# Tuning a minibinder against a Rhodococcus protein

A lone tyrosine is the only aromatic residue at this site on the target, a muconolactone isomerase domain-containing protein from Rhodococcus. The rest of the site mixes small, aliphatic and charged residues, and an 82-residue minibinder faces it with its third and fourth helices.

Target sequence: MSTTVLYMFEARLSQGQLSNEEFYSRWLSEAEYAASLVEAGVIKSAYKVPGEHRVVVIADLDSPERIDDVIHSLPLFKNGLWPQVQHTWTPLRLYTDWTEDLKALACGRTPMRAKDAEE

Starting binder: SAREEIRREGEELREAVENGDEPSPFDFLLRLYRIILRDTGSPKRALIDAAIIGYDFLRRAGISAAEIIEGARALRREAERD

The structures are modelled, and every verdict on binding is a prediction drawn from them rather than a measurement. Each mutant makes one substitution in the template, the best binder so far.

## 1. S to P at position 64

What does a rigid proline do in the binder loop before helix 4?

Result: Predicted affinity is higher, and this mutant becomes the template. Neither residue keeps a steady contact with the target, though binder R45 no longer sits near the like charge of target R66. Proline may help by stiffening the loop.

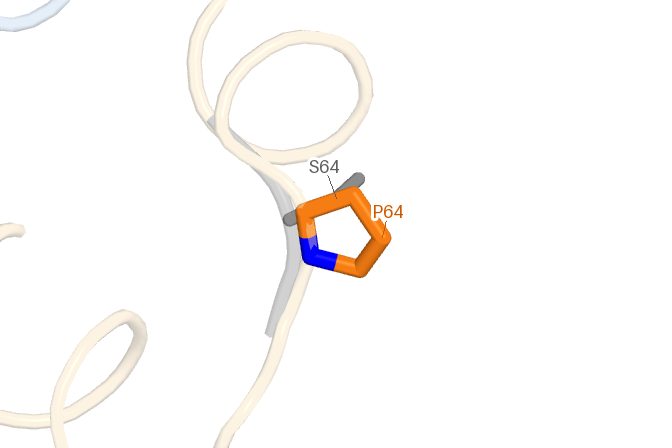
S to P at position 64, with the old side chain gray and the new one orange; target residues, blue in close-ups, are too distant to appear here. Each close-up shows one of several predicted models, with close polar atoms joined by dashes; the text follows the consensus of the predictions, so the two can differ.

## 2. A to V at position 72

How does helix 4 respond to a branched valine in place of alanine?

Result: Predicted affinity is about the same, so the template stays. Binder A72 rests against target S36 and A40, while valine meets E39 and A40, apparently an even trade.

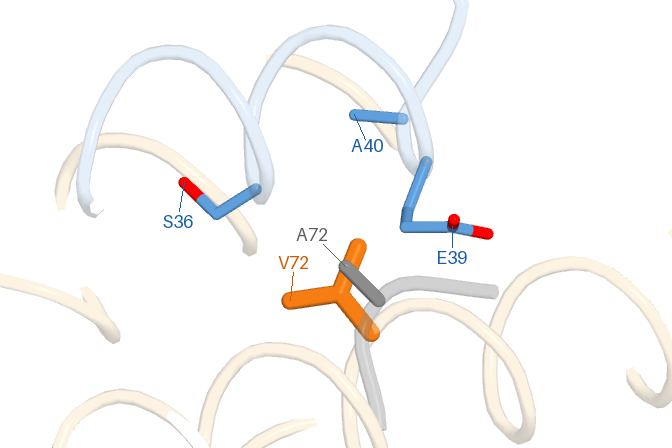
A to V at position 72, with target S36, E39 and A40.

## 3. K to Y at position 44

What if an aromatic ring replaces this positive charge on helix 3?

Result: The substitution is expected to hurt badly and is dropped. Tyrosine still lies against target D60 and D62 and adds hydrogen bonds, but lysine's salt bridge to D60 is gone. This acidic patch seems to value charge over neutral hydrogen bonding.

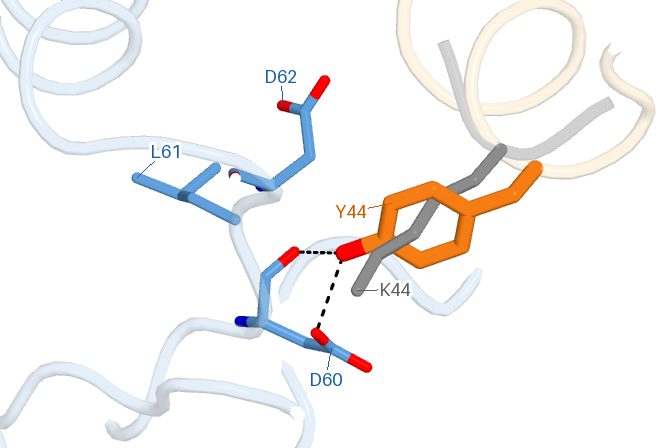
K to Y at position 44, with target D60, L61 and D62.

## 4. L to A at position 47

Does trimming this helix 3 leucine matter?

Result: Little change is predicted, and leucine stays. Binder L47 only grazes target A40, so alanine, which has no steady contact, probably gives up little.

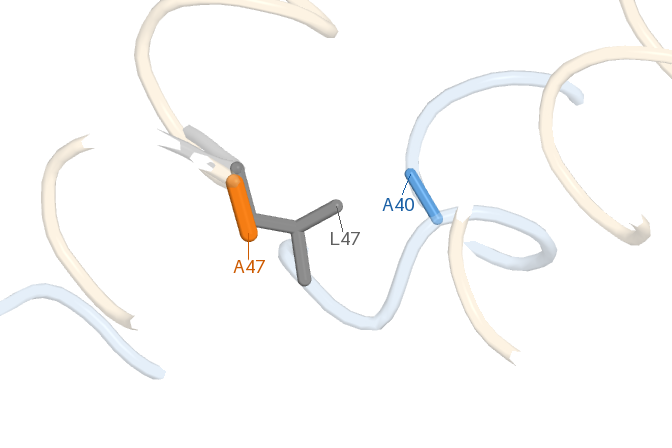
L to A at position 47, with target A40.

## 5. A to S at position 72

What does adding a hydroxyl do at this helix 4 position?

Result: Predicted affinity holds level, leaving the template as it is. Serine sits against target S36 and A40 just as alanine does, suggesting that a small polar group also fits.

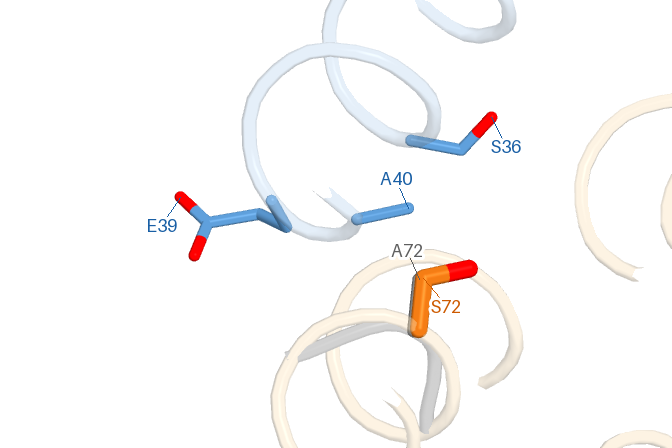
A to S at position 72, with target S36, E39 and A40.

## 6. D to Y at position 49

How does tyrosine compare with aspartate here on helix 3?

Result: The two are predicted to bind about equally, and aspartate stays. Its salt bridge to target R66 gives way to hydrogen bonds and packing with target R66 and D69, which may offset the lost charge pair.

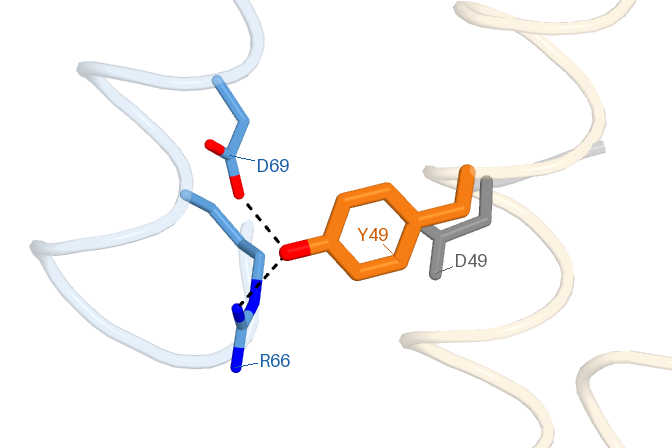
D to Y at position 49, with target R66 and D69.

## 7. K to R at position 44

What happens when arginine takes the place of this helix 3 lysine?

Result: The expected effect is neutral, so lysine remains. Arginine keeps the salt bridge to target D60 and adds hydrogen bonds to the backbone of target G41 and D60. Set beside the tyrosine mutant, this points to positive charge as what matters here.

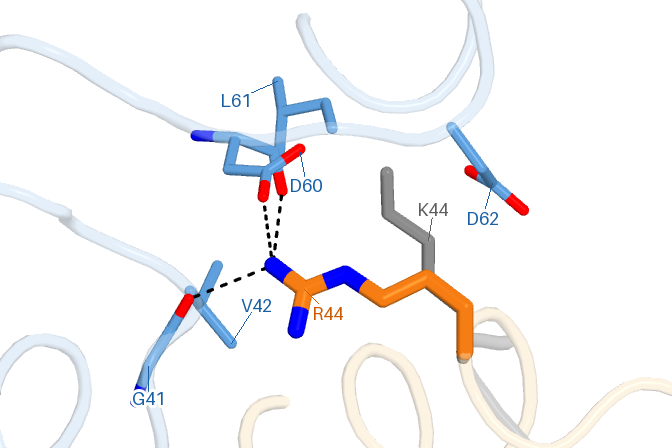
K to R at position 44, with target G41, D60 and D62.

## 8. A to R at position 72

How does a long, charged side chain fare at this spot on helix 4?

Result: Predicted affinity is far lower, and the mutant is discarded. It cannot be placed reliably on the target, so its contacts are unknown. Arginine may be too large for alanine's space against target S36 and A40.

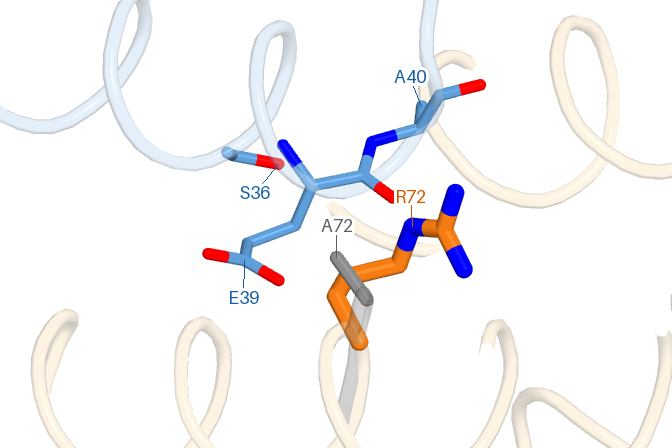
A to R at position 72, with target S36, E39 and A40.

## 9. I to M at position 52

What if flexible methionine replaces branched isoleucine in the middle of helix 3?

Result: This is expected to help, and M52 joins P64 in the template. Isoleucine only brushes target Y33, L37, V70 and S73, whereas methionine settles against target D69 and V70. Its longer, unbranched chain probably spans a gap that isoleucine leaves open.

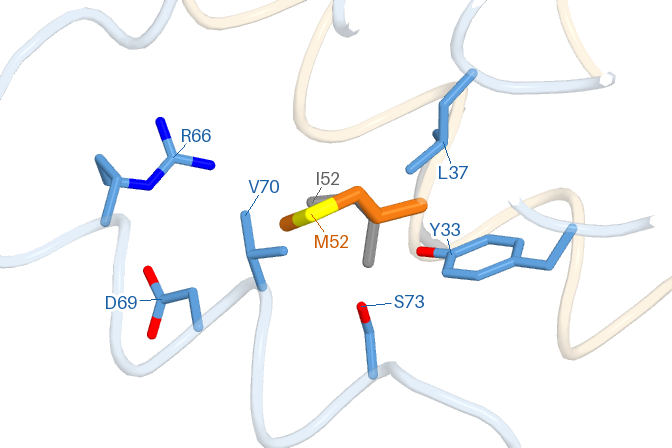
I to M at position 52, with target Y33, L37, D69, V70 and S73.

## 10. I to R at position 69

Does trading a hydrophobic side chain for a charged one matter here on helix 4?

Result: Predicted affinity hardly moves, and isoleucine stays. Arginine keeps the contacts with target A35 and S36 and also reaches E39. Its hydrocarbon stem may stand in for isoleucine.

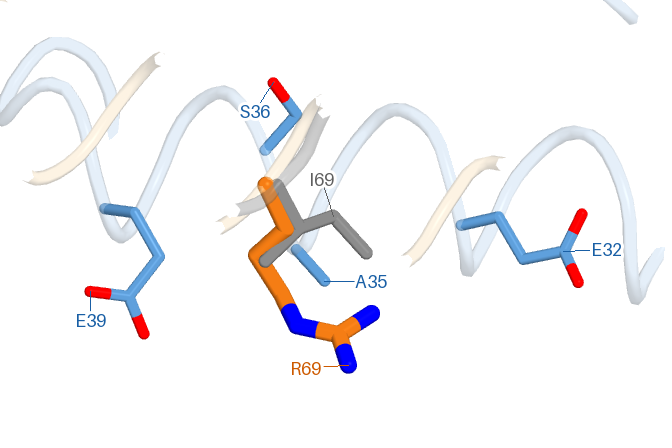
I to R at position 69, with target A35, S36 and E39.

## 11. A to P at position 65

What does proline do at the start of helix 4?

Result: It is expected neither to help nor to hurt, and is not kept. Both residues lie against target E32, and a helix's first turn often accommodates proline.

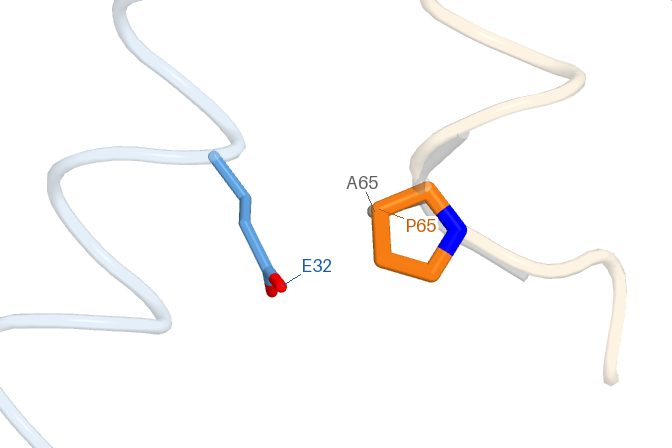
A to P at position 65, with target E32.

## 12. A to L at position 72

How does a larger hydrophobic side chain do in place of this helix 4 alanine?

Result: Predicted affinity falls sharply, so alanine stays. Leucine touches target S36 but loses A40, and binder R76 comes away from target G41. Since valine and serine are tolerated and arginine is not, excess size is the likely cause.

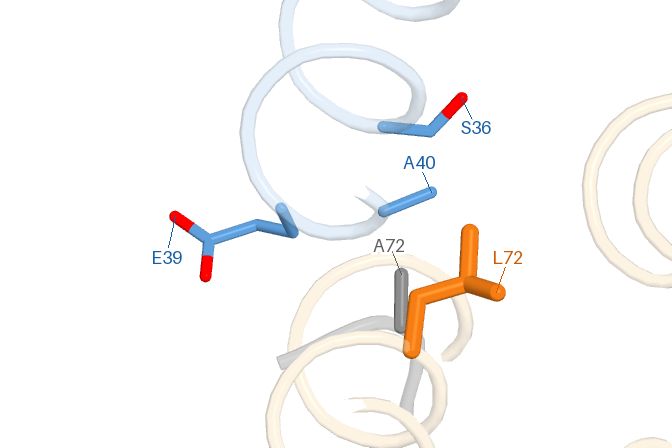
A to L at position 72, with target S36, E39 and A40.

## 13. E to A at position 12

What follows from removing a negative charge on helix 1?

Result: Modelled binding is essentially unchanged, and the template stands. Neither residue has a lasting contact with the target, which probably explains the indifference.

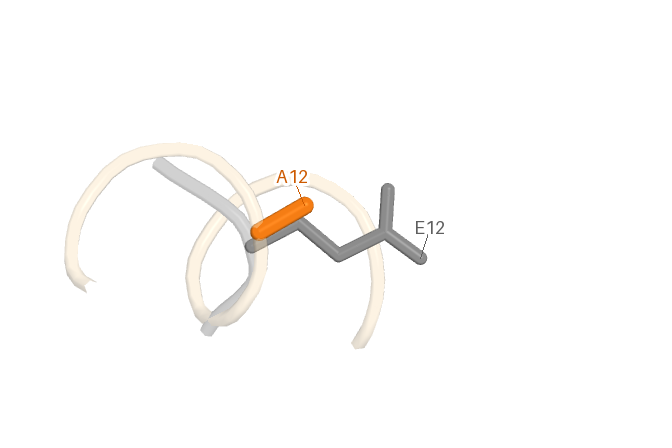
E to A at position 12, with no target residue near enough to show.

## 14. A to S at position 66

Does a polar serine early in helix 4 make a difference?

Result: No real difference is predicted, so alanine remains. Unlike its binder neighbour A65, this position has no steady partner on the target with either side chain.

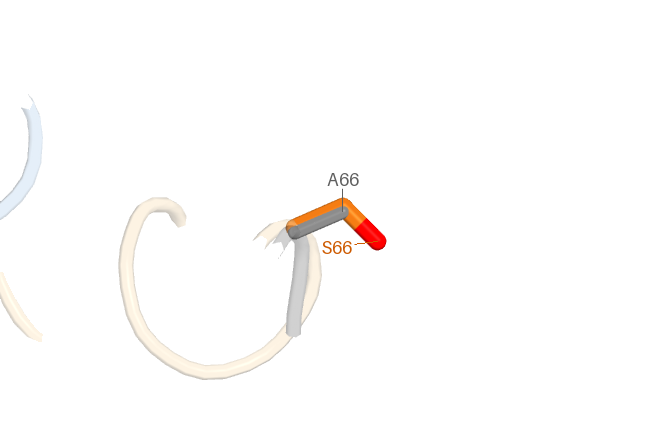
A to S at position 66, with no target residue close enough to draw.

## 15. D to E at position 56

What if this acidic side chain on helix 3 grows by one carbon?

Result: Predicted affinity is similar, and aspartate stays. Both acids form a salt bridge with target K78, whose flexible side chain can presumably meet either length.

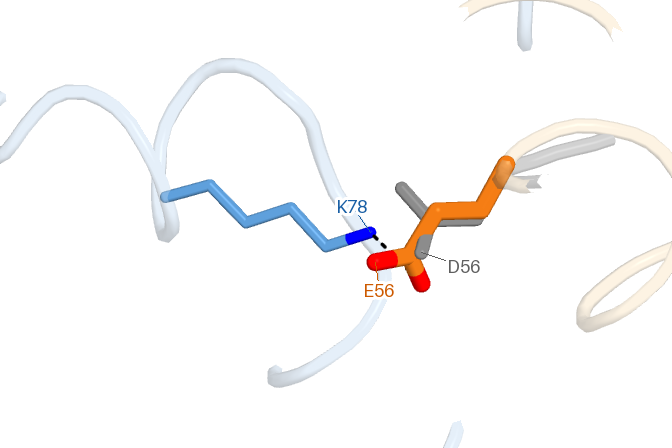
D to E at position 56, with target K78.

## 16. D to S at position 56

And what if the same position loses its charge?

Result: The prediction is again level, with no change of template. Serine replaces the salt bridge to target K78 with a hydrogen bond, so a neutral polar partner appears sufficient.

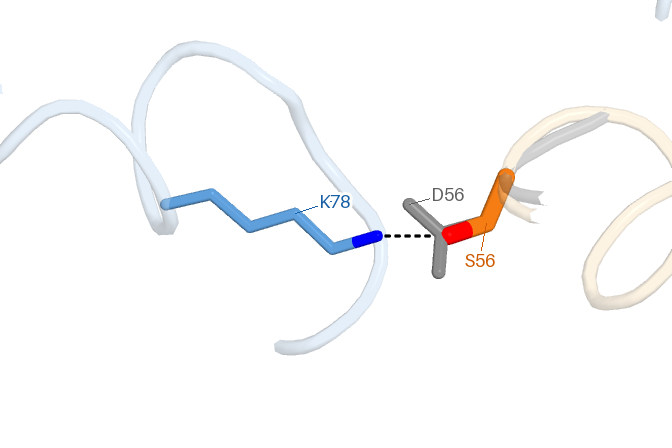
D to S at position 56, with target K78.

## 17. M to V at position 52

How does compact valine compare with methionine on helix 3?

Result: Valine is expected to hurt, so methionine is retained. The packing against target D69 and V70 disappears, leaving only glancing contact with target Y33, L37 and S73. This resembles isoleucine and supports the idea that reach matters.

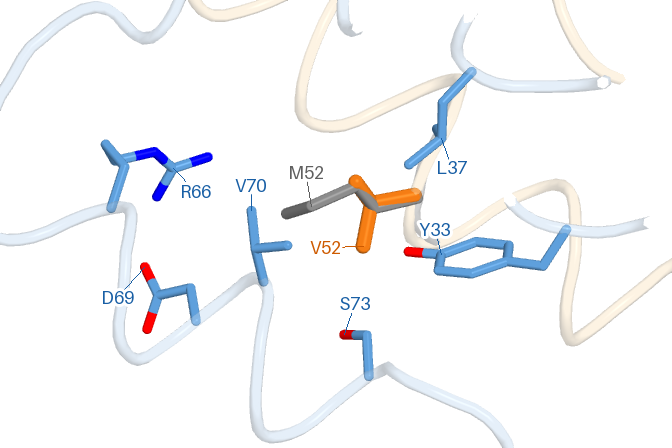
M to V at position 52, with target Y33, L37, D69, V70 and S73.

## 18. R to L at position 76

What does uncharged leucine do in place of this helix 4 arginine?

Result: Predicted affinity stays about where it was, and arginine remains. Leucine removes a positive charge near target K44 and still touches target A40, but loses G41. The effects may cancel, or both may be small.

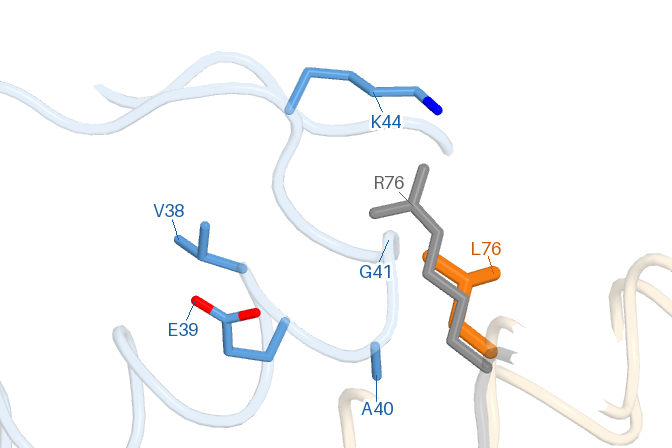
R to L at position 76, with target A40, G41 and K44.

## 19. D to Y at position 49

How does this helix 3 tyrosine fare now that the template carries M52?

Result: Once more the expected effect is neutral, and aspartate stays. Tyrosine again exchanges the salt bridge with target R66 for hydrogen bonds and packing with target R66 and D69. Added contact need not raise predicted affinity.

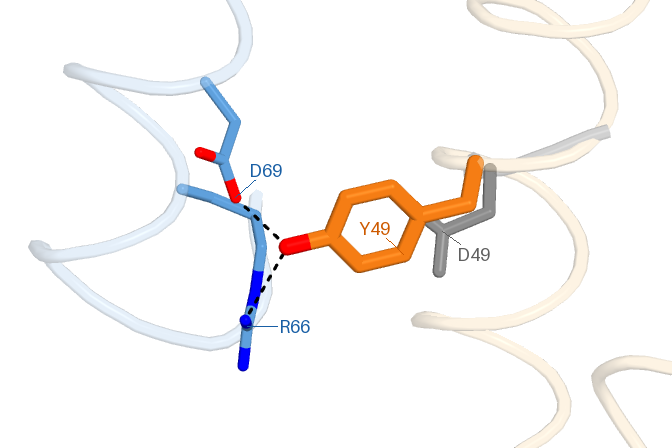
D to Y at position 49, with target R66 and D69.

## What the predictions favor

The best design is mutant 9, which carries S to P at position 64 and I to M at position 52. Its predicted affinity is higher than the starting binder's, and its interface is modelled with confidence.

Final binder: SAREEIRREGEELREAVENGDEPSPFDFLLRLYRIILRDTGSPKRALIDAAMIGYDFLRRAGIPAAEIIEGARALRREAERD

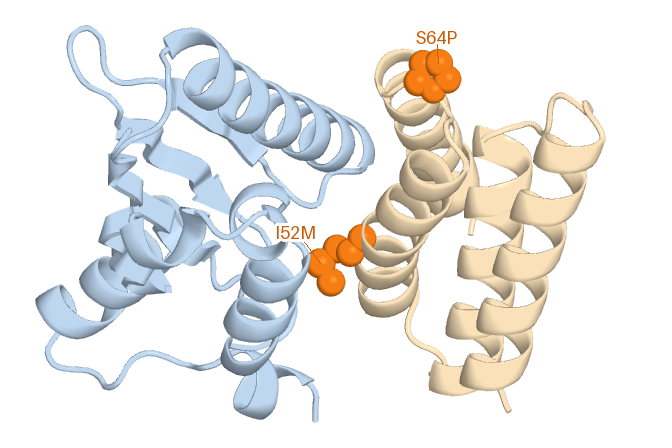
The final complex, with the target pale blue, the binder pale orange and the side chains that differ from the start as orange spheres.

The predictions favor a positive charge at binder position 44, facing target D60, and a long, flexible hydrophobic side chain at 52, reaching target D69 and V70. They also favor a small residue at 72, against target S36 and A40, and proline in the loop at 64.

Binder Y55 lies against target Y33 and S36, while binder R59 and R73 pair with target E32 and E39 respectively, though no mutant tests their importance. Binder positions 49, 56, 69 and 76 also contact the target but accept the alternatives tried. The choices expected to hurt, and so to avoid, are tyrosine in place of the charge at 44, a short branched side chain at 52, and anything as large as leucine or arginine at 72.